Our target is an SCP2 domain-containing protein from Actinomycetota.

Here is its sequence: MRPAEQIDHDPRETPHMVKWLTQEWLDEFKRLAQSQPERPGASARMQYVVTGGPDGEVRYYWDLENGKLLDTRLGDLPDSEVVLTQSYEDALKIQKGDLDPNAAFMQGRVKVTGNMAKLMSLLPITNSPEYKQLQTEVLAITEF

And here is the starting minibinder: SVLEKYRALVLRMARELPLSEELRRQFEEAARKARSPEELRALLEQLLIEAKASGVGYEEFKREFEEIAEEERQ

The predicted pose of the binder on its target:
């Protein structure tokens, strides 16, 4: 029987802190997201635009297939189905857990262009326990 | 048709719920562009969450949604 003393991470392993909104951060987000459950039909090619930050506008995209994040990368996704634009300040609040993503959308804090019905079908995922756990894990490794 | 009934309900909810002008416009445009009942149901489900949160017409809108959904299953 294998010992149970390593249920948690080895205490000598220090989490690597990663600067928010860098390619390295997106890579870590994707790695942590691999534990998300498969969700049939939860597929979208989504473009994010974050405006007004200290380094100017940041553009990145998600390629989501059946609830699994296949790719996320800085830059533009030419065949994106929906574009979400938000201020750096609001994106920061969301990332820190101070503003719920569904609430942000319904308060008009996110500009949406493209396939809004597809976005609406995906928003309930952000209330799932698995997604909330992912956000907690991401926050723990994020340097702002 | 079921599609047109769903579309009409989305448009009515977007008008009656206390949405920002920008968000109301977004729902109305999405409703006009939708080509399947599935798309309109996704819009309706989100609007029902907002109706419940705001206390505006939730029971009436929910009943209407359920009636259209019953008709869709026929």
């Amino acid at each position: 029987m294998r010992p149970a003393e390593q249920i948690d991470h080895d205490p000598r392993e220090t989490p690597h802190m990663v600067k928010w909104l860098t390619q390295e951060w997106l890579d870590e987000f994707k790695r942590l997201a691999q534990s998300q459950p498969e969700r049939p039909g939860a597929s979208a090619r989504m473009q994010y635009v974050v405006t007004g930050g200290p380094d100017g506008e940041v553009r990145y995209y998600w390629d989501l297939e059946n609830g699994k994040l296949l790719d996320t990368r800085l830059g533009d996704l030419p065949d994106s189905e929906v574009v979400l634009t938000q201020s750096y300040e609001d994106a920061l609040k969301i990332q820190k857990g101070d503003l719920d993503p569904n609430a942000a959308f319904m308060q008009g804090r996110v500009k949406v262009t493209g396939n809004m019905a597809k976005l609406m079908s995906l928003l309930p995922i952000t209330n799932s326990p698995e997604y909330k756990q992912l956000q907690t894990e991401v926050l723990a490794i994020t340097e702002f | 048709s079921v599609l047109e009934k769903y579309r009409a309900l989305v448009l009515r909810m977007a008008r009656e719920l206390p949405l920002s002008e920008e968000l109301r416009r977004q729902f109305e445009e999405a409703a006009r562009k939708a080509r399947s009942p599935e798309e309109l149901r996704a819009l309706l489900e989100q609007l029902l969450i907002e109706a419940k949160a705001s206390g505006v017409g939730y029971e009436e809108f929910k009943r209407e949604f359920e009636e259209i959904a019953e008709e869709e299953r026929q």

Every structure and every effect on binding that follows is computed, not measured.

The first mutant makes three replacements in the binder: Q26V in helix 2, and E45K and Q46M in helix 3. The starting design has no reliable placement, so the old contacts are unknown. Together, these are a large improvement for predicted binding. Val26 rests on the target's Met116 and Met120, and Met46 on its Asn102, Phe105, Met106 and Leu123, while Lys45 finds no lasting partner. Nonpolar side chains probably suit this greasy surface better than glutamines. This becomes our parent, the design we build on.

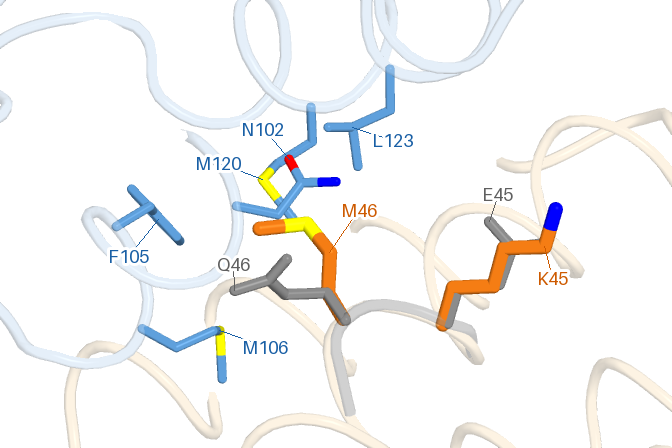
Q46M and E45K, with the old binder laid onto the new pose, old side chains gray, new ones orange, and target Asn102, Phe105, Met106, Met120 and Leu123 blue. In every panel, a dashed line is a polar contact in that particular model; the discussion ignores those that don't recur across predictions.

Next is L43F in helix 3, where leucine only grazes target Met120 and Leu123. When it enters the parent, predicted binding improves. Phenylalanine presses against both residues, presumably filling space that leucine leaves open. We keep it.

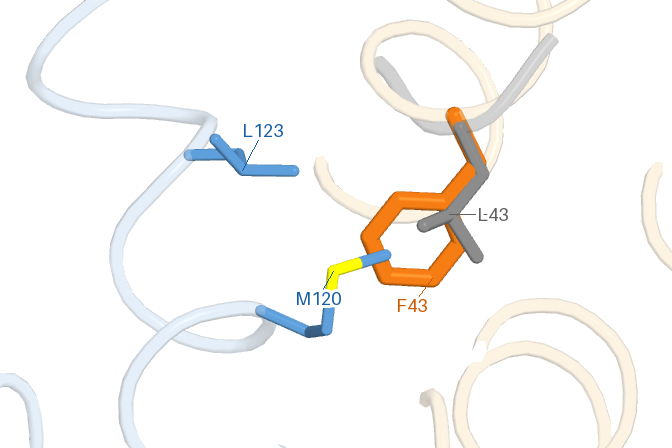
L43F beside target Met120 and Leu123.

Now take F27L, K33R and E38P. Phe27 lies against target Met106 and Met120, Lys33 brushes target Ala117, and Glu38 forms a salt bridge with the target's Arg39 while leaning on its Pro124. With these replacements, the target is engaged far worse in the model. No dependable pose remains. Losing the ring or the salt bridge could each explain it, and the parent stays.

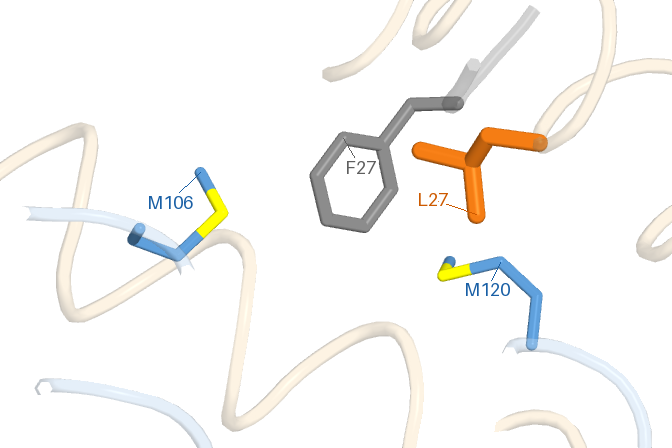
F27L beside target Met106 and Met120.

E50P and I68E replace a glutamate that skims target Met106 and a helix 4 isoleucine with no stable target contact. Checked computationally, the pair looks like an upgrade. Pro50 settles on Met106, binder Phe27 gains target Phe105, and binder Lys45 reaches target Asn127. Proline often strains a helix, but its compact nonpolar ring may suit this spot. We cannot separate the two replacements, and both join the parent.

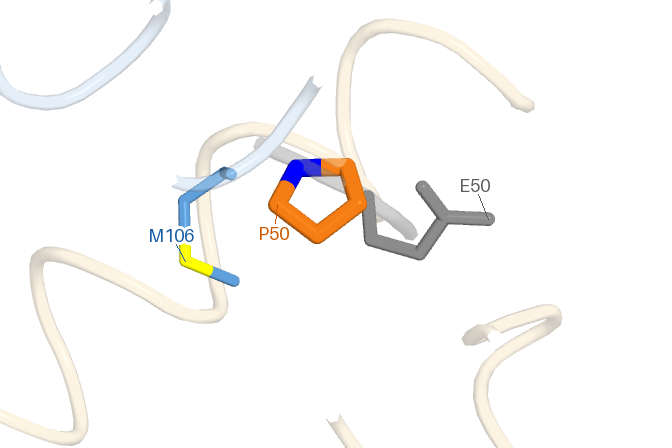
E50P beside target Met106.

Consider V26Q, K45F and P50K. On the target, Val26 covers Met116 and Met120, Lys45 meets Asn127, and Pro50 meets Met106. This set is a setback for predicted binding. Gln26 keeps both methionines, but Phe45 and Lys50 hardly reach their partners, and binder Phe27 loses target Phe105. Looser packing is the likely cost.

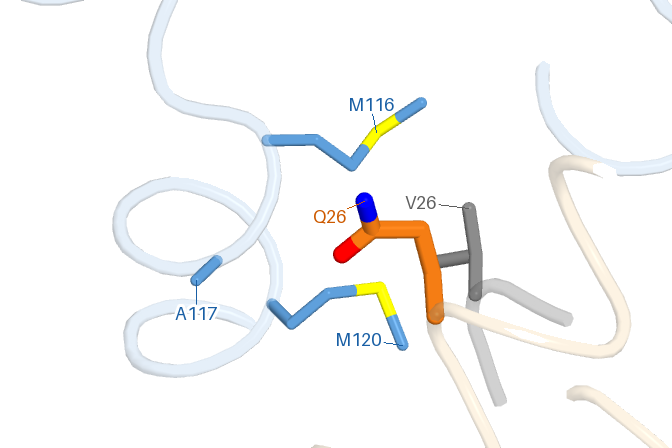
V26Q with target Met116, Ala117 and Met120.

What about L23M with L47I? Leu23 sits on target Phe105 and Met106, and Leu47 just brushes the latter. When these enter the parent, predicted binding declines sharply. Met23 adds target Met120 and Ile47 leans on Met106, but the binder now sits differently. The added contacts do not explain the decline.

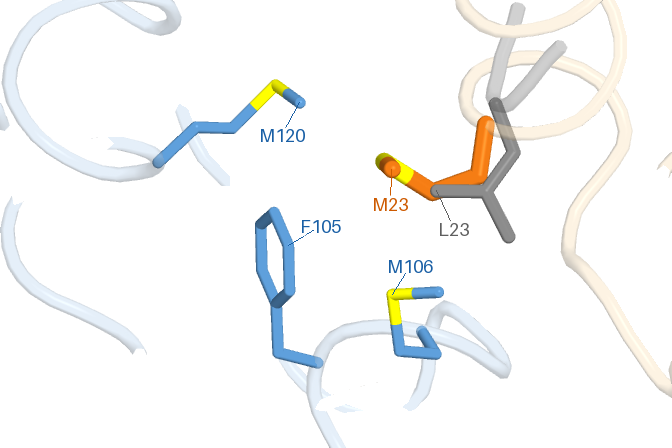
L23M with target Phe105, Met106 and Met120.

F43A replaces the ring lying against target Met120 and Leu123. With alanine there, modelled engagement is far worse than the parent's, and the binder cannot be placed reliably. This lone replacement suggests that the site needs nonpolar bulk.

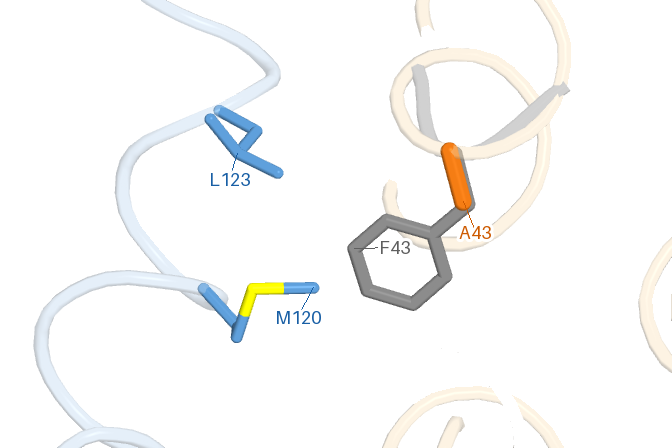
F43A laid onto the parent's pose, with target Met120 and Leu123.

Next come L23F, E38F and L47F. On the target, Leu23 contacts Phe105 and Met106, Glu38 contacts Arg39 and Pro124, and Leu47 grazes Met106. By computation, this looks like a major downgrade, with no convincing pose. The rings may crowd the interface, or the missing salt bridge may be enough.

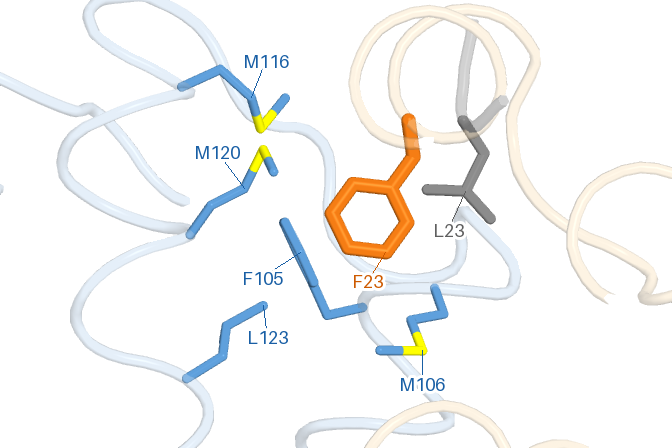
L23F with target Phe105, Met106, Met116, Met120 and Leu123.

A42D changes a helix 3 alanine tucked against target Leu123 and Pro124. In this binder, it is a setback for predicted binding. Asp42 keeps Leu123 and gains hydrogen bonding to target Asn127, including through the backbone. But binder Phe27 loses target Phe105, binder Ala30 loses target Met120, and the salt bridge opens. The new bonds apparently do not repay those losses.

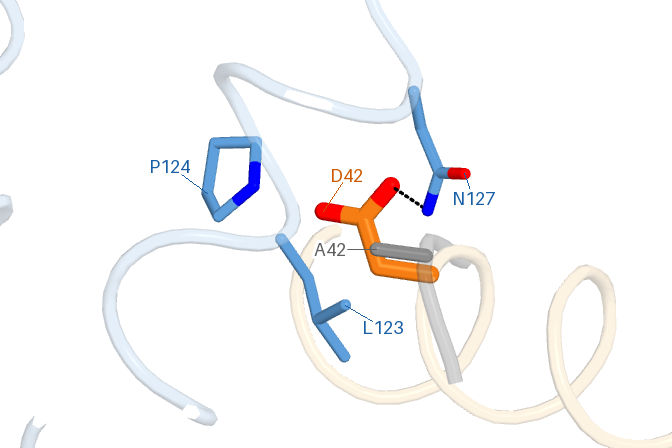
A42D with target Leu123, Pro124 and Asn127.

F43L and K45E alter the ring on target Met120 and Leu123 and the lysine on target Asn127. When both are introduced, predicted binding declines. Leu43 holds only Met120, and Glu45 scarcely reaches Asn127. That fits the earlier preference for phenylalanine, though the charge reversal may contribute.

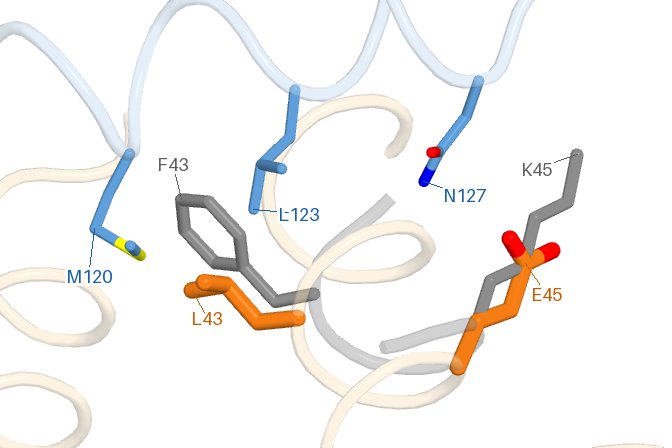
F43L and K45E with target Met120, Leu123 and Asn127.

Now we have E38S, E39K and M46Q. Glu38 pairs with target Arg39, Glu39 skims target Ser121 and Pro124, and Met46 nestles among target Asn102, Phe105, Met106 and Leu123. With these changes, the target is predicted to be engaged far worse. No trustworthy pose emerges, plausibly because a charge pair and nonpolar packing disappear together.

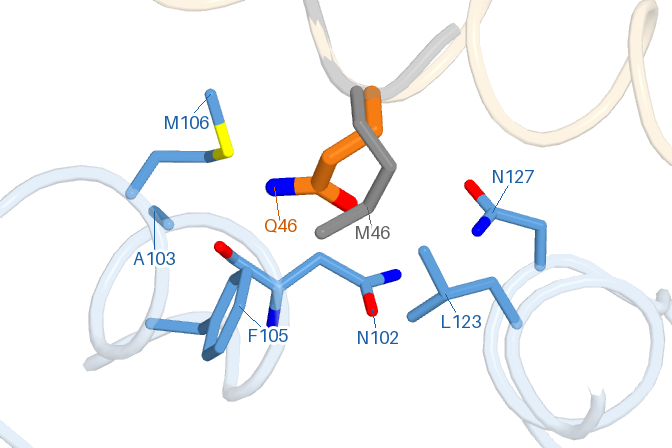
M46Q laid onto the parent's pose, with target residues including Asn102, Phe105, Met106 and Leu123.

Take A30K, F43E and P50K. Ala30 touches target Met120, Phe43 target Met120 and Leu123, and Pro50 target Met106. In the model, this looks like a steep downgrade. Lys50 keeps Met106, but Lys30 and Glu43 make only glancing contact. The binder shifts, gaining contact with the target's Met116 and Ala117, while binder Glu38 loses its partners. Charges probably fit poorly on this nonpolar patch.

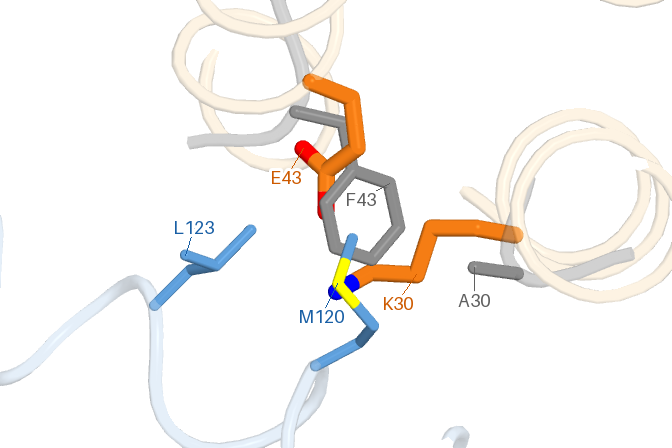
F43E and A30K with target Met120 and Leu123.

E39I, M46F and L47I change the methionine beside target Phe105 and Leu123, plus light contacts from Glu39 to target Ser121 and Pro124 and from Leu47 to target Met106. Together they are a large setback for predicted binding, leaving no credible placement. A rigid ring may not fit where flexible methionine does, though M46F is never tested alone.

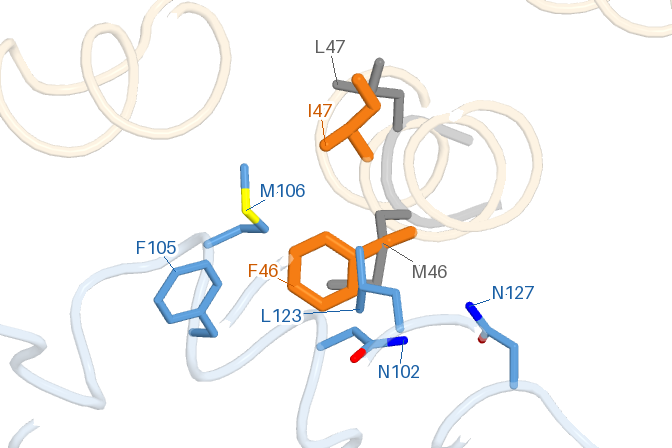
M46F and L47I with target Asn102, Phe105, Met106, Leu123 and Asn127.

E38R reverses the charge facing target Arg39 and Pro124. When it enters the parent, predicted binding falls steeply, and the pose becomes uncertain. Arginine would now face arginine, likely turning attraction into repulsion.

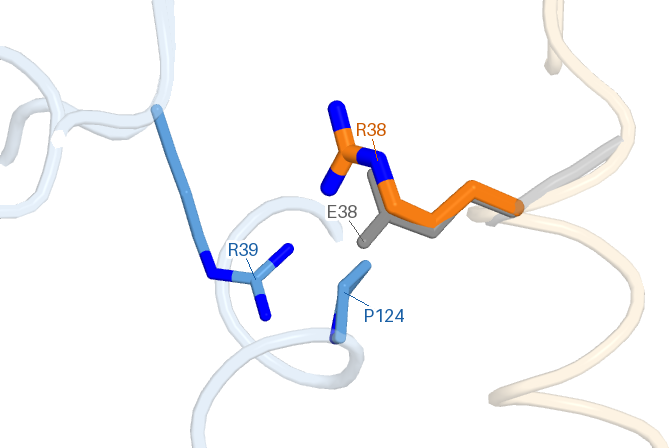
E38R laid onto the parent's pose, with target Arg39 and Pro124.

M46E replaces the side chain among target Asn102, Phe105, Met106 and Leu123. With glutamate in place, modelled engagement is far worse than the parent's. No reliable complex appears, probably because burying a charge among mostly nonpolar neighbors is costly.

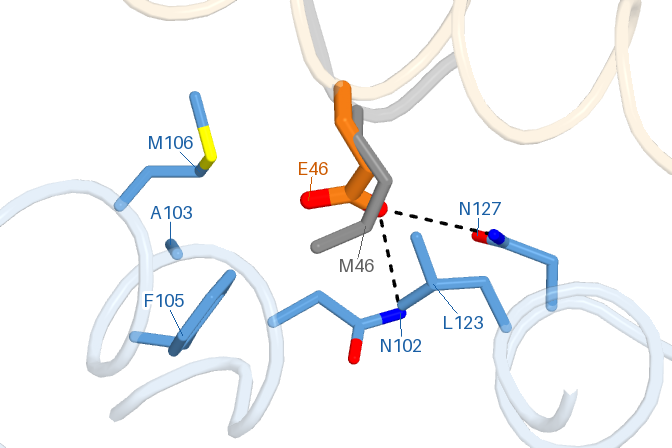
M46E with target residues including Asn102, Phe105, Met106 and Leu123.

Consider V26I, E39R and F43L. On the target, Val26 meets Met116 and Met120, Glu39 brushes Ser121 and Pro124, and Phe43 meets Met120 and Leu123. Computationally, this looks like a severe downgrade, without a settled pose. Losing the ring probably hurts, but the other replacements may share the blame.

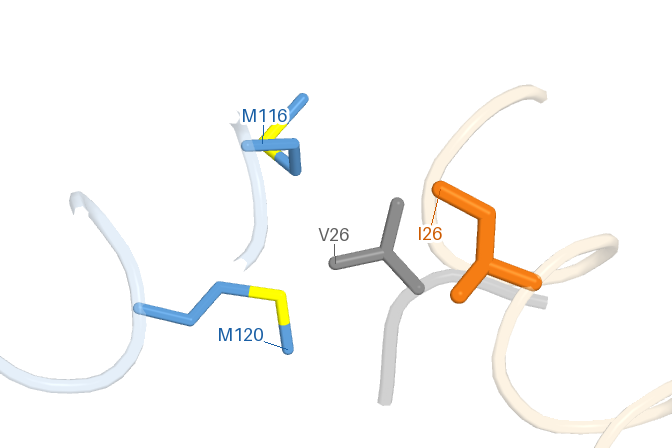
V26I beside target Met116 and Met120.

S20L and E38A change a loop serine with no regular target partner and the glutamate paired with target Arg39. They are a major setback for predicted binding, and the binder has no clear position. Every mutant that gives up Glu38 fares this way, so I suspect the salt bridge, although Leu20 is not ruled out.

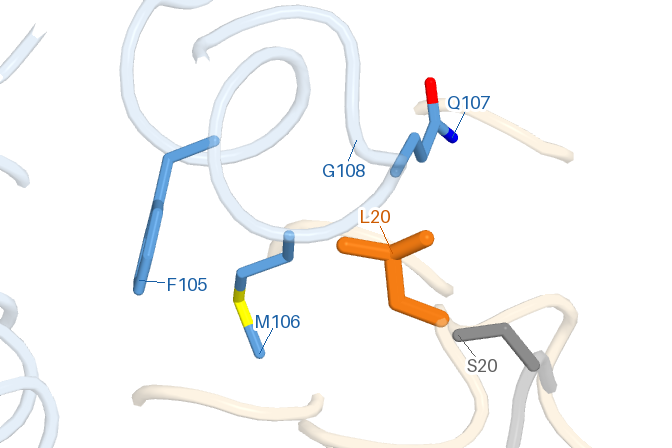
S20L with target Phe105, Met106, Gln107 and Gly108.

Now take L23M, M46Q and P50V. All three old residues touch target Met106, and Leu23 and Met46 also share target Phe105. When these enter the parent, predicted binding drops sharply. In a shifted pose, Met23 adds target Met120 and Val50 adds target Gln107, but Gln46 only grazes its neighbors. The salt bridge goes, as does some packing by binder Phe27 and Ala30. Losing Met46 is a plausible cause, though not isolated here.

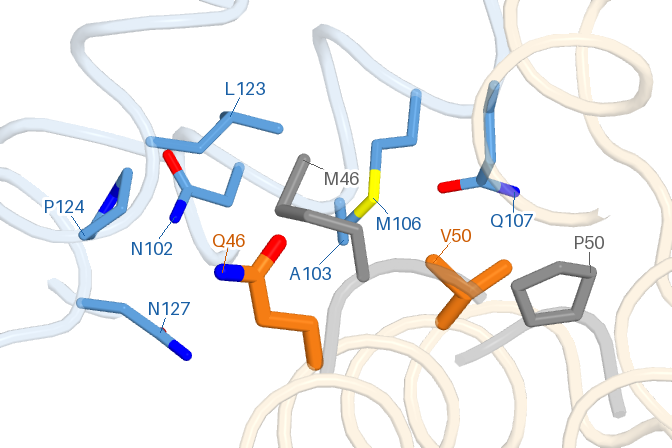
M46Q and P50V with target residues including Asn102, Met106, Gln107 and Leu123.

The best design overall is therefore the fourth mutant, carrying Q26V, L43F, E45K, Q46M, E50P and I68E. It has a confidently modelled interface and is predicted to bind far better than the start.

Its sequence is: SVLEKYRALVLRMARELPLSEELRRVFEEAARKARSPEELRAFLKMLLIPAKASGVGYEEFKREFEEEAEEERQ

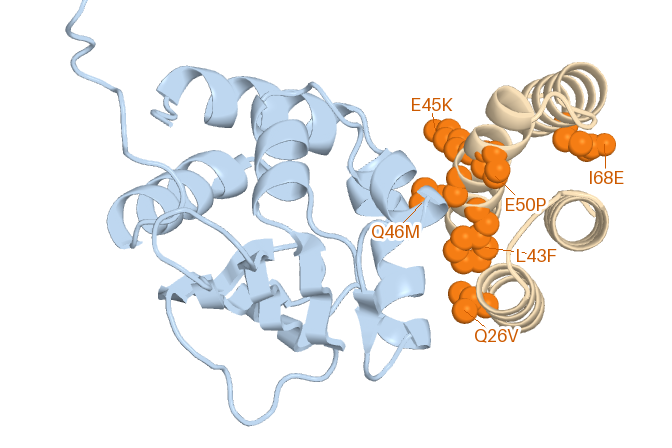
The final complex, with the target pale blue, the binder pale orange, and side chains that differ from the start as orange spheres.

So what does this target want? The predictions favor a nonpolar face on binder helices 2 and 3, covering target Phe105, Met106, Met116, Met120 and Leu123. On the binder, that means flexible Met46 and bulky Phe43, supported by Leu23, Val26 and Phe27, with compact residues at 30, 42 and 50. Around that core, they favor acidic Glu38 opposite target Arg39, while Lys45 rests on target Asn127 and Ile49 on target Asn102 and Ala103. They disfavor charges in the nonpolar patch, a smaller side chain at 43, and replacing Glu38, and they do not reward new contacts that come at the expense of this pose.